Q: The target is a thiosulfate sulfurtransferase from Actinomycetes.

Target sequence: MARSDVLVSADWAESNLSNPEAANIVFVEVDEDTSAYDDGHIPGAIKLDWRTDLQDPVKRDFVDAQQFSKLLSDRGISNDDTVVLYGGNNNWFAAYAYWYFKLYGHEKVKLLDGGRKKWELDGRPLSTDTVTRPATSYSAARRTMPSVHSVTR

Starting minibinder: DEFERRFRELYRLNREFNRRIDEGEIRSREEYDRIRRRLDELQVEFFEEFGGQGFAERYYRERR

Folding the sequences together gives this model.
Amino acid sequence: MARSDVLVSADWAESNLSNPEAANIVFVEVDEDTSAYDDGHIPGAIKLDWRTDLQDPVKRDFVDAQQFSKLLSDRGISNDDTVVLYGGNNNWFAAYAYWYFKLYGHEKVKLLDGGRKKWELDGRPLSTDTVTRPATSYSAARRTMPSVHSVTR
Amino acid sequence: DEFERRFRELYRLNREFNRRIDEGEIRSREEYDRIRRRLDELQVEFFEEFGGQGFAERYYRERR
């Protein structure tokens, strides 16, 4: 995938706040400290904690396909959703999550250009509502995990 | 090690950009947008190549 196909503009994202159901768009905030989500997030966005949600403490690093499927099912993400990832810390953890979605076969995934900080500096809409979505039946593609540099296993 | 070099450069770029924002050194929206887009692109590239190579453990080691 070309890198220019990864990023979506904040203007585009904001224009989709008024009718996200029609576009099957899910905004997902990925943070190191999810208290940022509680202080204000894109309206309708759900949260992922880059450590507790995206890392398996037993396996040292990232979760397997079954764990990823359960996570997304519990958060209410469907295989057909367009997932728009953003976060703090200049999108570092959102870009990490983007790689996760691609790793497990979720092709309709985007990164918000400028992440959380640009959204805030632009004065764009924020919500403090806790968002919950009905669980789905997400099925991650089974992929050969990249060789992690965990020769220590 | 290429993972280590790329990680350090990306970590440094992130810190420098944050400093410039906090100190008011980025004076136009066009400059902000240009730098952020490039940084976003570099981060996607990094994970495409190195995503399975222990980013989480390495990141926490740097923060200590």

A: All structures and binding outcomes here are computed predictions, and none has been tested by experiment.

Q: What does N14S+Q53L do to the starting design?

A: Predicted binding is much weaker, and the variant cannot be placed on the target with confidence. In the parent, N14 on the binder's first helix hydrogen-bonds to target N90 and rests against target W92, while Q53, in a loop, has no stable partner. Serine may be too short to do asparagine's job, but the two mutations are not tested separately here.

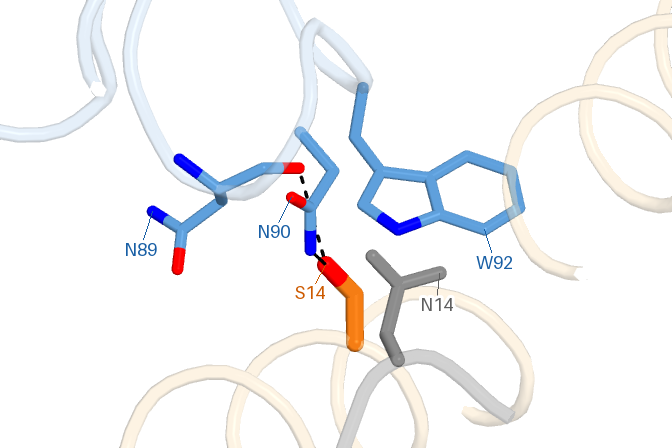
N14S near target N89, N90 and W92, with the old side chain in gray, the new one in orange and target residues in blue. Only one of the repeated predictions is pictured each time, with dashes for its possible hydrogen bonds; only those that persist from model to model count as bonds in the text.

Q: What about Q53E alone?

A: It is a far poorer predicted binder, again with no reliable pose. Glutamate keeps roughly the shape of glutamine and adds a negative charge. Since Q53 makes no lasting contact in the parent, the contacts do not explain the drop.

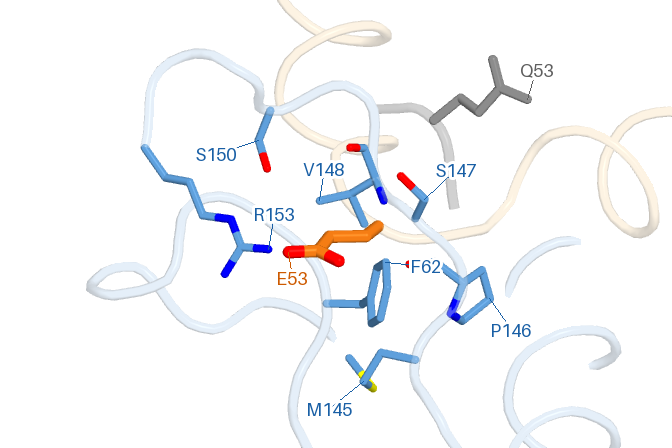
Q53E laid onto the parent's pose, with target residues including F62, M145 and V148.

Q: How does I21V+A56S fare?

A: The pair is predicted to boost binding greatly, and this design becomes the parent. On the first helix, I21 only grazes target K117, and V21 has no regular contact. On the third, A56 lies against target W50 and Q55, and S56 retains W50.

The gains appear elsewhere: binder Q53 now rests on target F62, the backbone of binder G54 hydrogen-bonds to target D61, and binder R37 packs against target D113. Some contacts go, including binder D33's salt bridge to target K118. The loop may be better seated, though neither mutation can be credited alone.

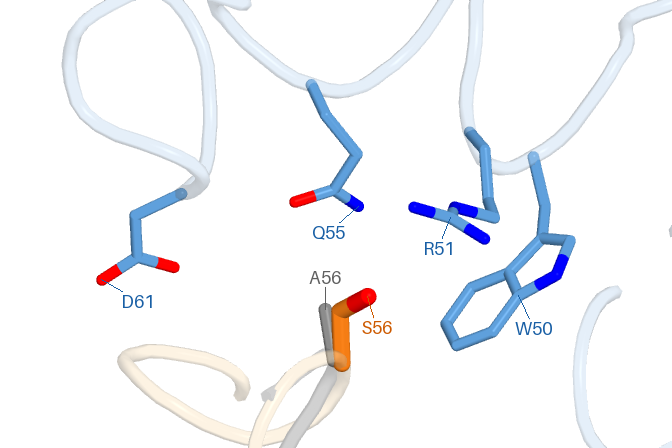
A56S with target W50, R51, Q55 and D61.

Q: The next trial is E45R+Q53I+S56E. What happens?

A: Predicted binding falls sharply, leaving no trustworthy pose. E45, on the binder's second helix, forms a salt bridge with target R3 in the parent, so arginine would turn attraction into repulsion. The other mutations put a branched hydrocarbon by target F62 and a larger, charged group by target W50. Any of them could contribute.

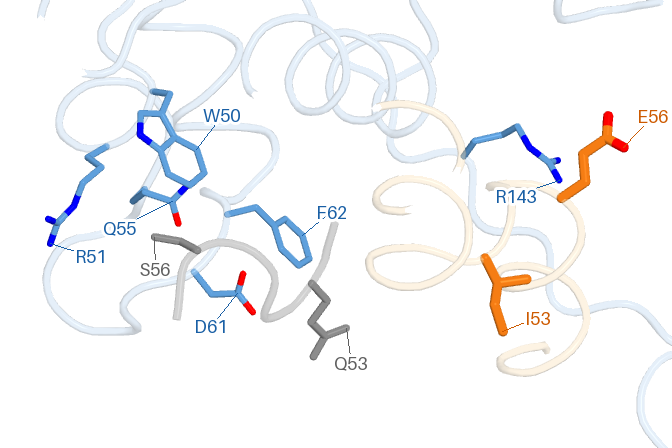
Q53I and S56E laid onto the parent's pose, with target residues including W50, Q55, D61 and F62.

Q: And Q53E on this parent?

A: It is predicted to be very harmful. Where glutamine packs against target F62, glutamate only brushes target T152. Binder R37 also loses its packing with target D113, and binder V44 with target Y98. One possibility is that an acid is unwelcome in a loop that sits by the target's acidic D61.

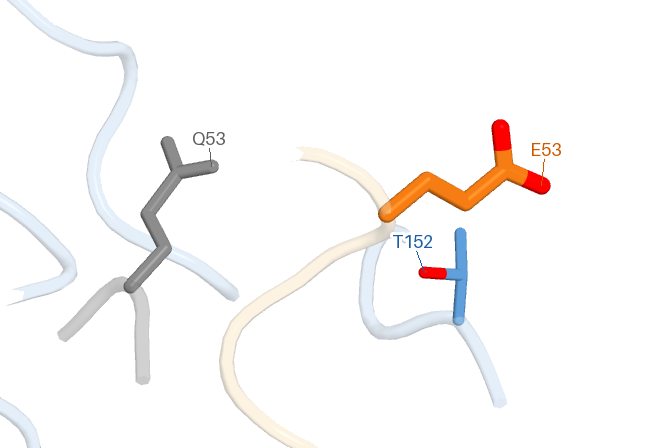
Q53E with target T152, the old binder laid onto the new pose.

Q: What comes of G52W+G54R?

A: The result is a much poorer predicted binder whose position is uncertain. In the parent's loop, G52 lightly touches target D61, Y96 and W99, and G54 makes the backbone hydrogen bond to D61. Glycine fits tight spaces and allows turns that other residues resist, so large side chains may crowd or reshape this loop.

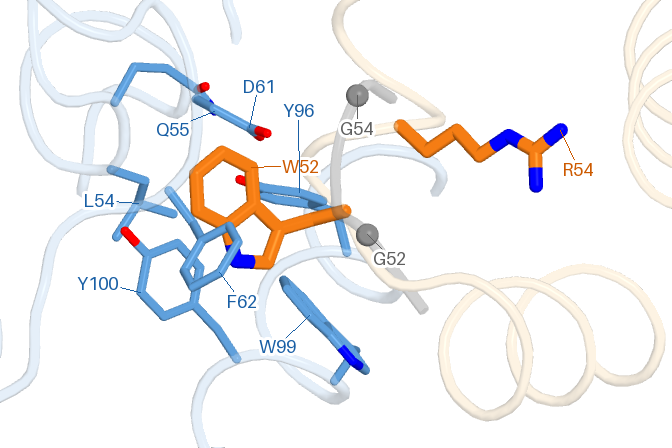
G52W and G54R laid onto the parent's pose, with target residues including D61, F62, Y96 and W99.

Q: What about Q43W+V44I+F47E, all on the second helix?

A: Together they are predicted to diminish binding severely, and no dependable pose emerges. In the parent, Q43 hydrogen-bonds to the backbone of target N90, V44 contacts target V6 and Y98, and F47 nestles among target W92, A95, Y96 and W99. Putting a charge into that hydrophobic patch is a plausible cause, although the bulk of tryptophan at 43 could matter too.

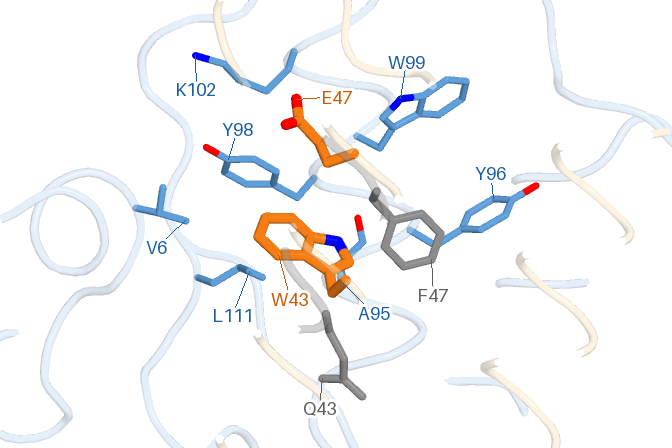
Q43W and F47E with target residues including A95, Y96, Y98 and W99.

Q: How does F17W+G52Y turn out?

A: Predicted binding is far weaker, with no convincing placement. Binder F17 lies against target N90 in the parent, and tryptophan needs more room. G52 again gives way to an aromatic residue, which fits the idea of a cramped loop, but neither trial changes it alone.

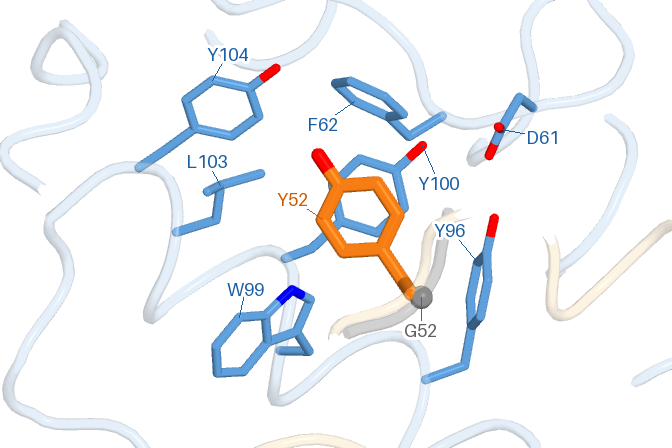
G52Y with target residues including D61, Y96, W99 and Y100.

Q: What is the effect of V44R+R63M?

A: This is predicted to be very harmful, and the pose is again unresolved. V44R puts a long, charged side chain where a small hydrophobic one meets target V6 and Y98. R63M removes the charge behind the third helix's salt bridge to target E32. Either could be costly.

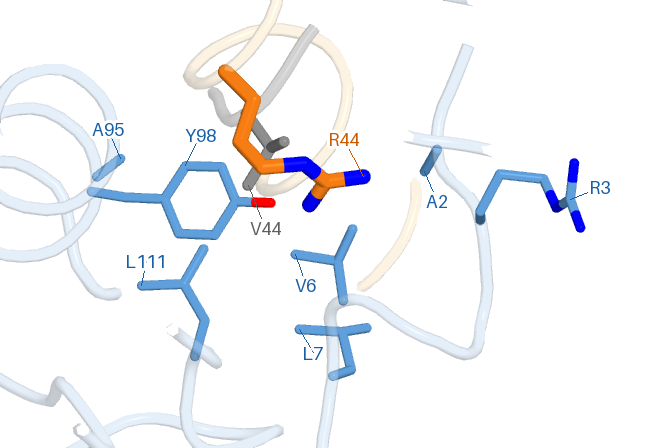
V44R with target residues including R3, V6, L7 and Y98.

Q: And Y60E?

A: It is predicted to be harmless, with binding about the same, so the parent stays. The binder's tyrosine hydrogen-bonds to target E32 and W50 and packs against both, as well as target R51. Glutamate gives this up for a salt bridge with R51, while sitting near the like-charged E32. The gains and losses may roughly cancel, suggesting that the ring is not essential.

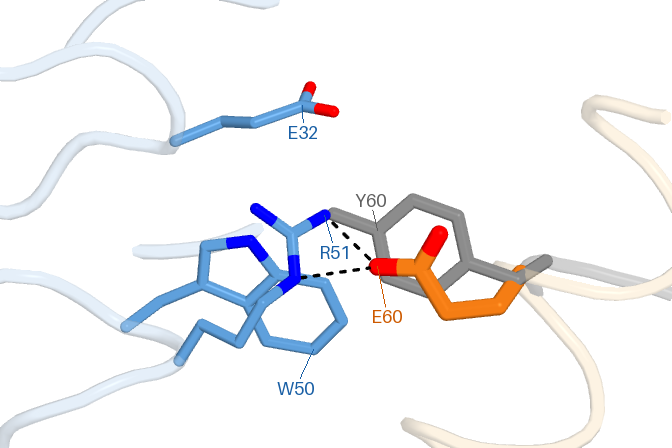
Y60E with target E32, W50 and R51.

Q: What does D40T do?

A: Predicted binding is stronger, and T40 is carried into the new parent. D40, on the binder's second helix, hydrogen-bonds to target N91 and the backbone of G114, but lies close to the target's negative D113. Threonine keeps the N91 bond and trades G114 for the backbone of target N90. Binder N14 and N18 also gain hydrogen bonds to target N89.

This single mutation suggests that a small, neutral hydroxyl suits the site, serving the target's asparagine-rich loop without being repelled by D113.

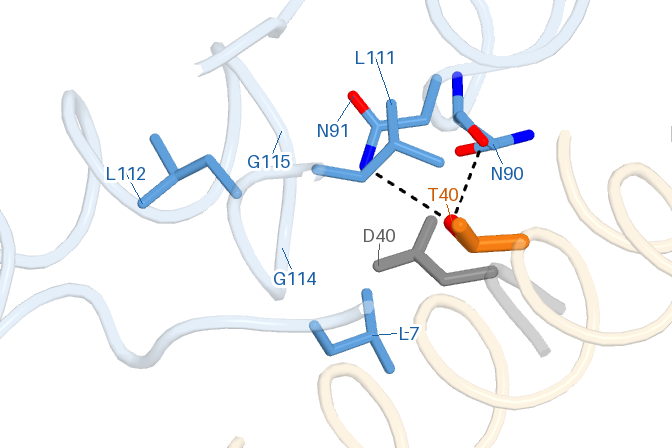
D40T with target residues including L7, N90, N91 and G114.

Q: How does Q53E fare with T40 in place?

A: It is a poorer predicted binder than the parent. The packing of binder Q53 on target F62 gives way to glancing contact with F62 and D61. Glutamate here has now lowered predicted binding in three backgrounds, perhaps because of its charge.

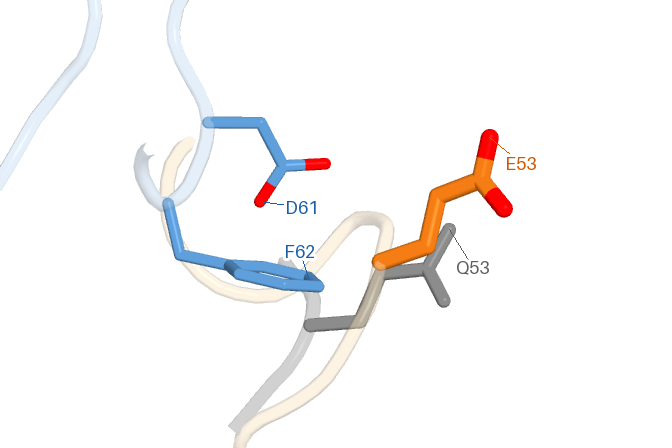
Q53E with target D61 and F62.

Q: What happens with R29W+Q53K?

A: The combination is predicted to diminish binding. Binder K53 keeps the contact with target F62 and adds a salt bridge to D61. On the second helix, W29 packs against target K118 and L121, ending arginine's repulsion with K118 but also its salt bridge to target D122. Binder R36 shifts from target N90 toward D113. The lost contacts may outweigh the new ones, and lysine's own effect remains unknown.

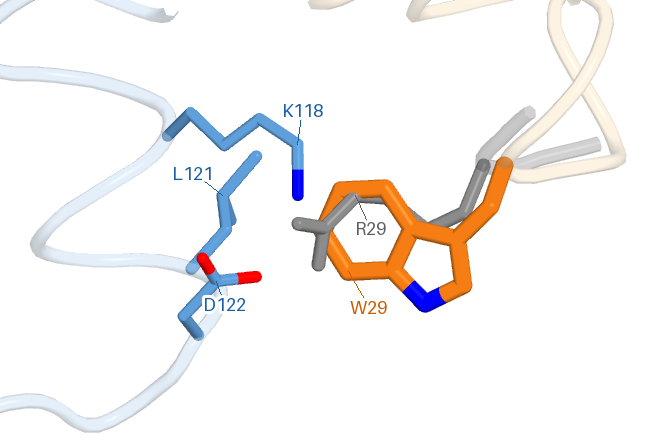
R29W with target K118, L121 and D122.

Q: And Y11D+E41A?

A: Predicted binding is weaker. Binder D11 still touches target W92, but a small acid is probably a poorer partner for tryptophan than an aromatic ring. Binder E41 packs against target R3 and hydrogen-bonds to its backbone, whereas alanine hardly reaches it. The cost cannot be divided between them.

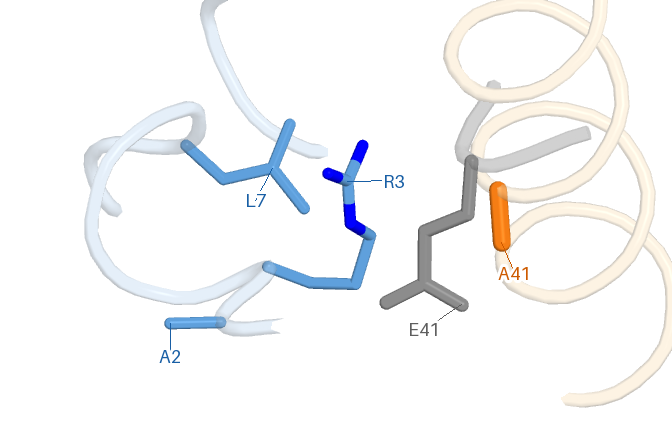
E41A with target A2, R3 and L7.

Q: What about L39F+E48L+Y60S?

A: This set is predicted to be harmful. Binder F39, though larger than leucine, makes only faint contact with target N90. Binder L48 exchanges a salt bridge to target R3 for packing on target Y98 and K102. Binder S60 loses the hydrogen bonds to target E32 and W50 without the compensating salt bridge that glutamate makes. Binder Q43 also loses its bond to the N90 backbone. These polar losses may add up.

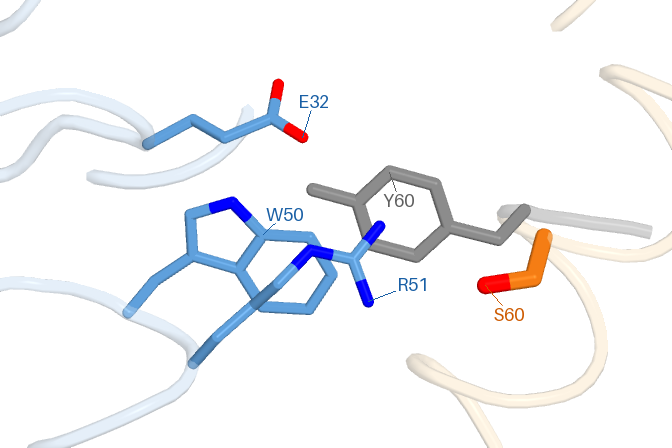
Y60S with target E32, W50 and R51.

Q: How does R36T+F50N+E57R compare with the parent?

A: It is a better predicted binder, and all three mutations are kept. On the second helix, R36 hydrogen-bonds to target N90 and packs against N90, G114 and K117, while T36 retains only G114. Binder N50 just skims target V148, and binder R57 skims target R60 and D61; neither position has a steady contact in the parent.

Elsewhere, binder D33 regains its salt bridge with target K118, and binder F55 its packing on target F93. Removing a long cation near K117 and K118 may help the helix settle, but the contacts do not single out a cause.

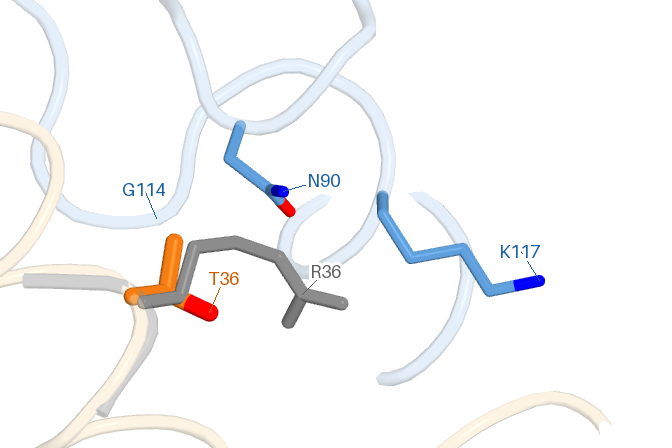
R36T with target N90, G114 and K117.

Q: What does Q43E do?

A: Predicted binding weakens, so the parent stands. Binder Q43 hydrogen-bonds to the backbones of target N90 and W92. Glutamate keeps the W92 bond and packing but loses N90, plausibly because it cannot donate a hydrogen bond as an amide can. Binder T40 also loses its bond to the N90 backbone, and binder N14 its bond to target N89. A new salt bridge from binder R57 to target D61 does not make up the difference.

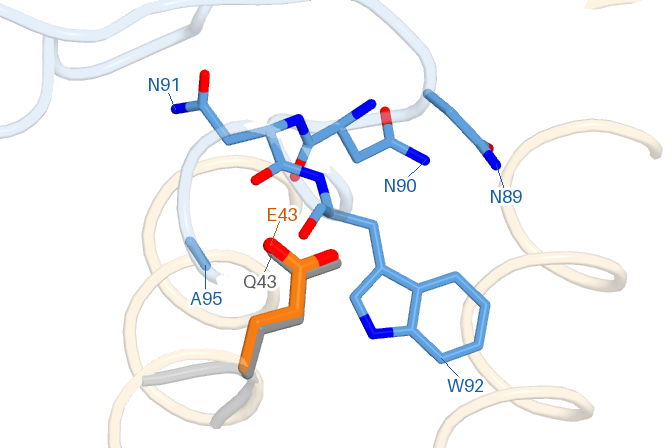
Q43E with target N89, N90, N91, W92 and A95.

Q: Which design is best overall?

A: The one carrying I21V+R36T+D40T+F50N+A56S+E57R. Its predicted binding is far stronger than that of the starting design, and its interface is modelled with confidence.

Final sequence: DEFERRFRELYRLNREFNRRVDEGEIRSREEYDRITRRLTELQVEFFEENGGQGFSRRYYRERR

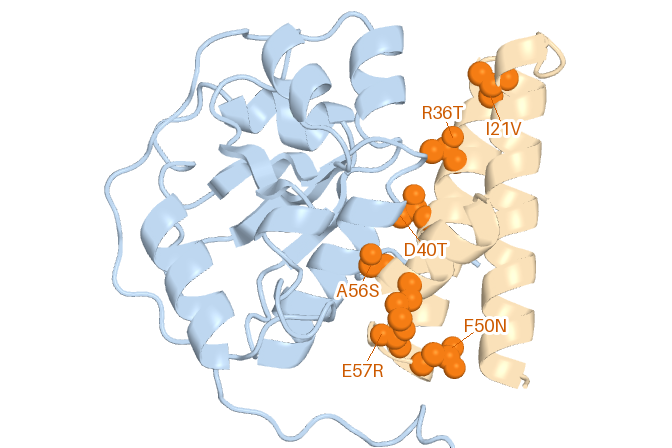
The whole final complex, with the target in pale blue, the binder in pale orange and the side chains that differ from the start as orange spheres.

Q: What does this target want from a binder?

A: The predictions favor hydrophobic cover for its aromatic surface. Binder F7, L10 and Y11 surround target W92, binder F47 meets W92, A95, Y96 and W99, and binder F55 and Y59 meet W50, W92 and F93. Binder V44 adds a small hydrophobic contact with target Y98.

Along the target's N89 to N91 loop, they favor neutral hydrogen-bonding side chains: binder N14, N18, T40 and Q43. Single mutations support this most clearly at 40 and 43, where the neutral residue outperforms the acid. Around the edge, salt bridges join binder R29, D33, R37, E48 and R63 to target D122, K118, D113, R3 and E32, respectively. Binder position 60 tolerates either tyrosine or glutamate.

In the binder's loop, the predictions favor keeping G52, Q53 and G54. The clearest things to avoid are acids at binder positions 40, 43 and 53. Bulk at the loop glycines and charge at 44 or 47 also look unfavorable, though that evidence comes only from combined mutations.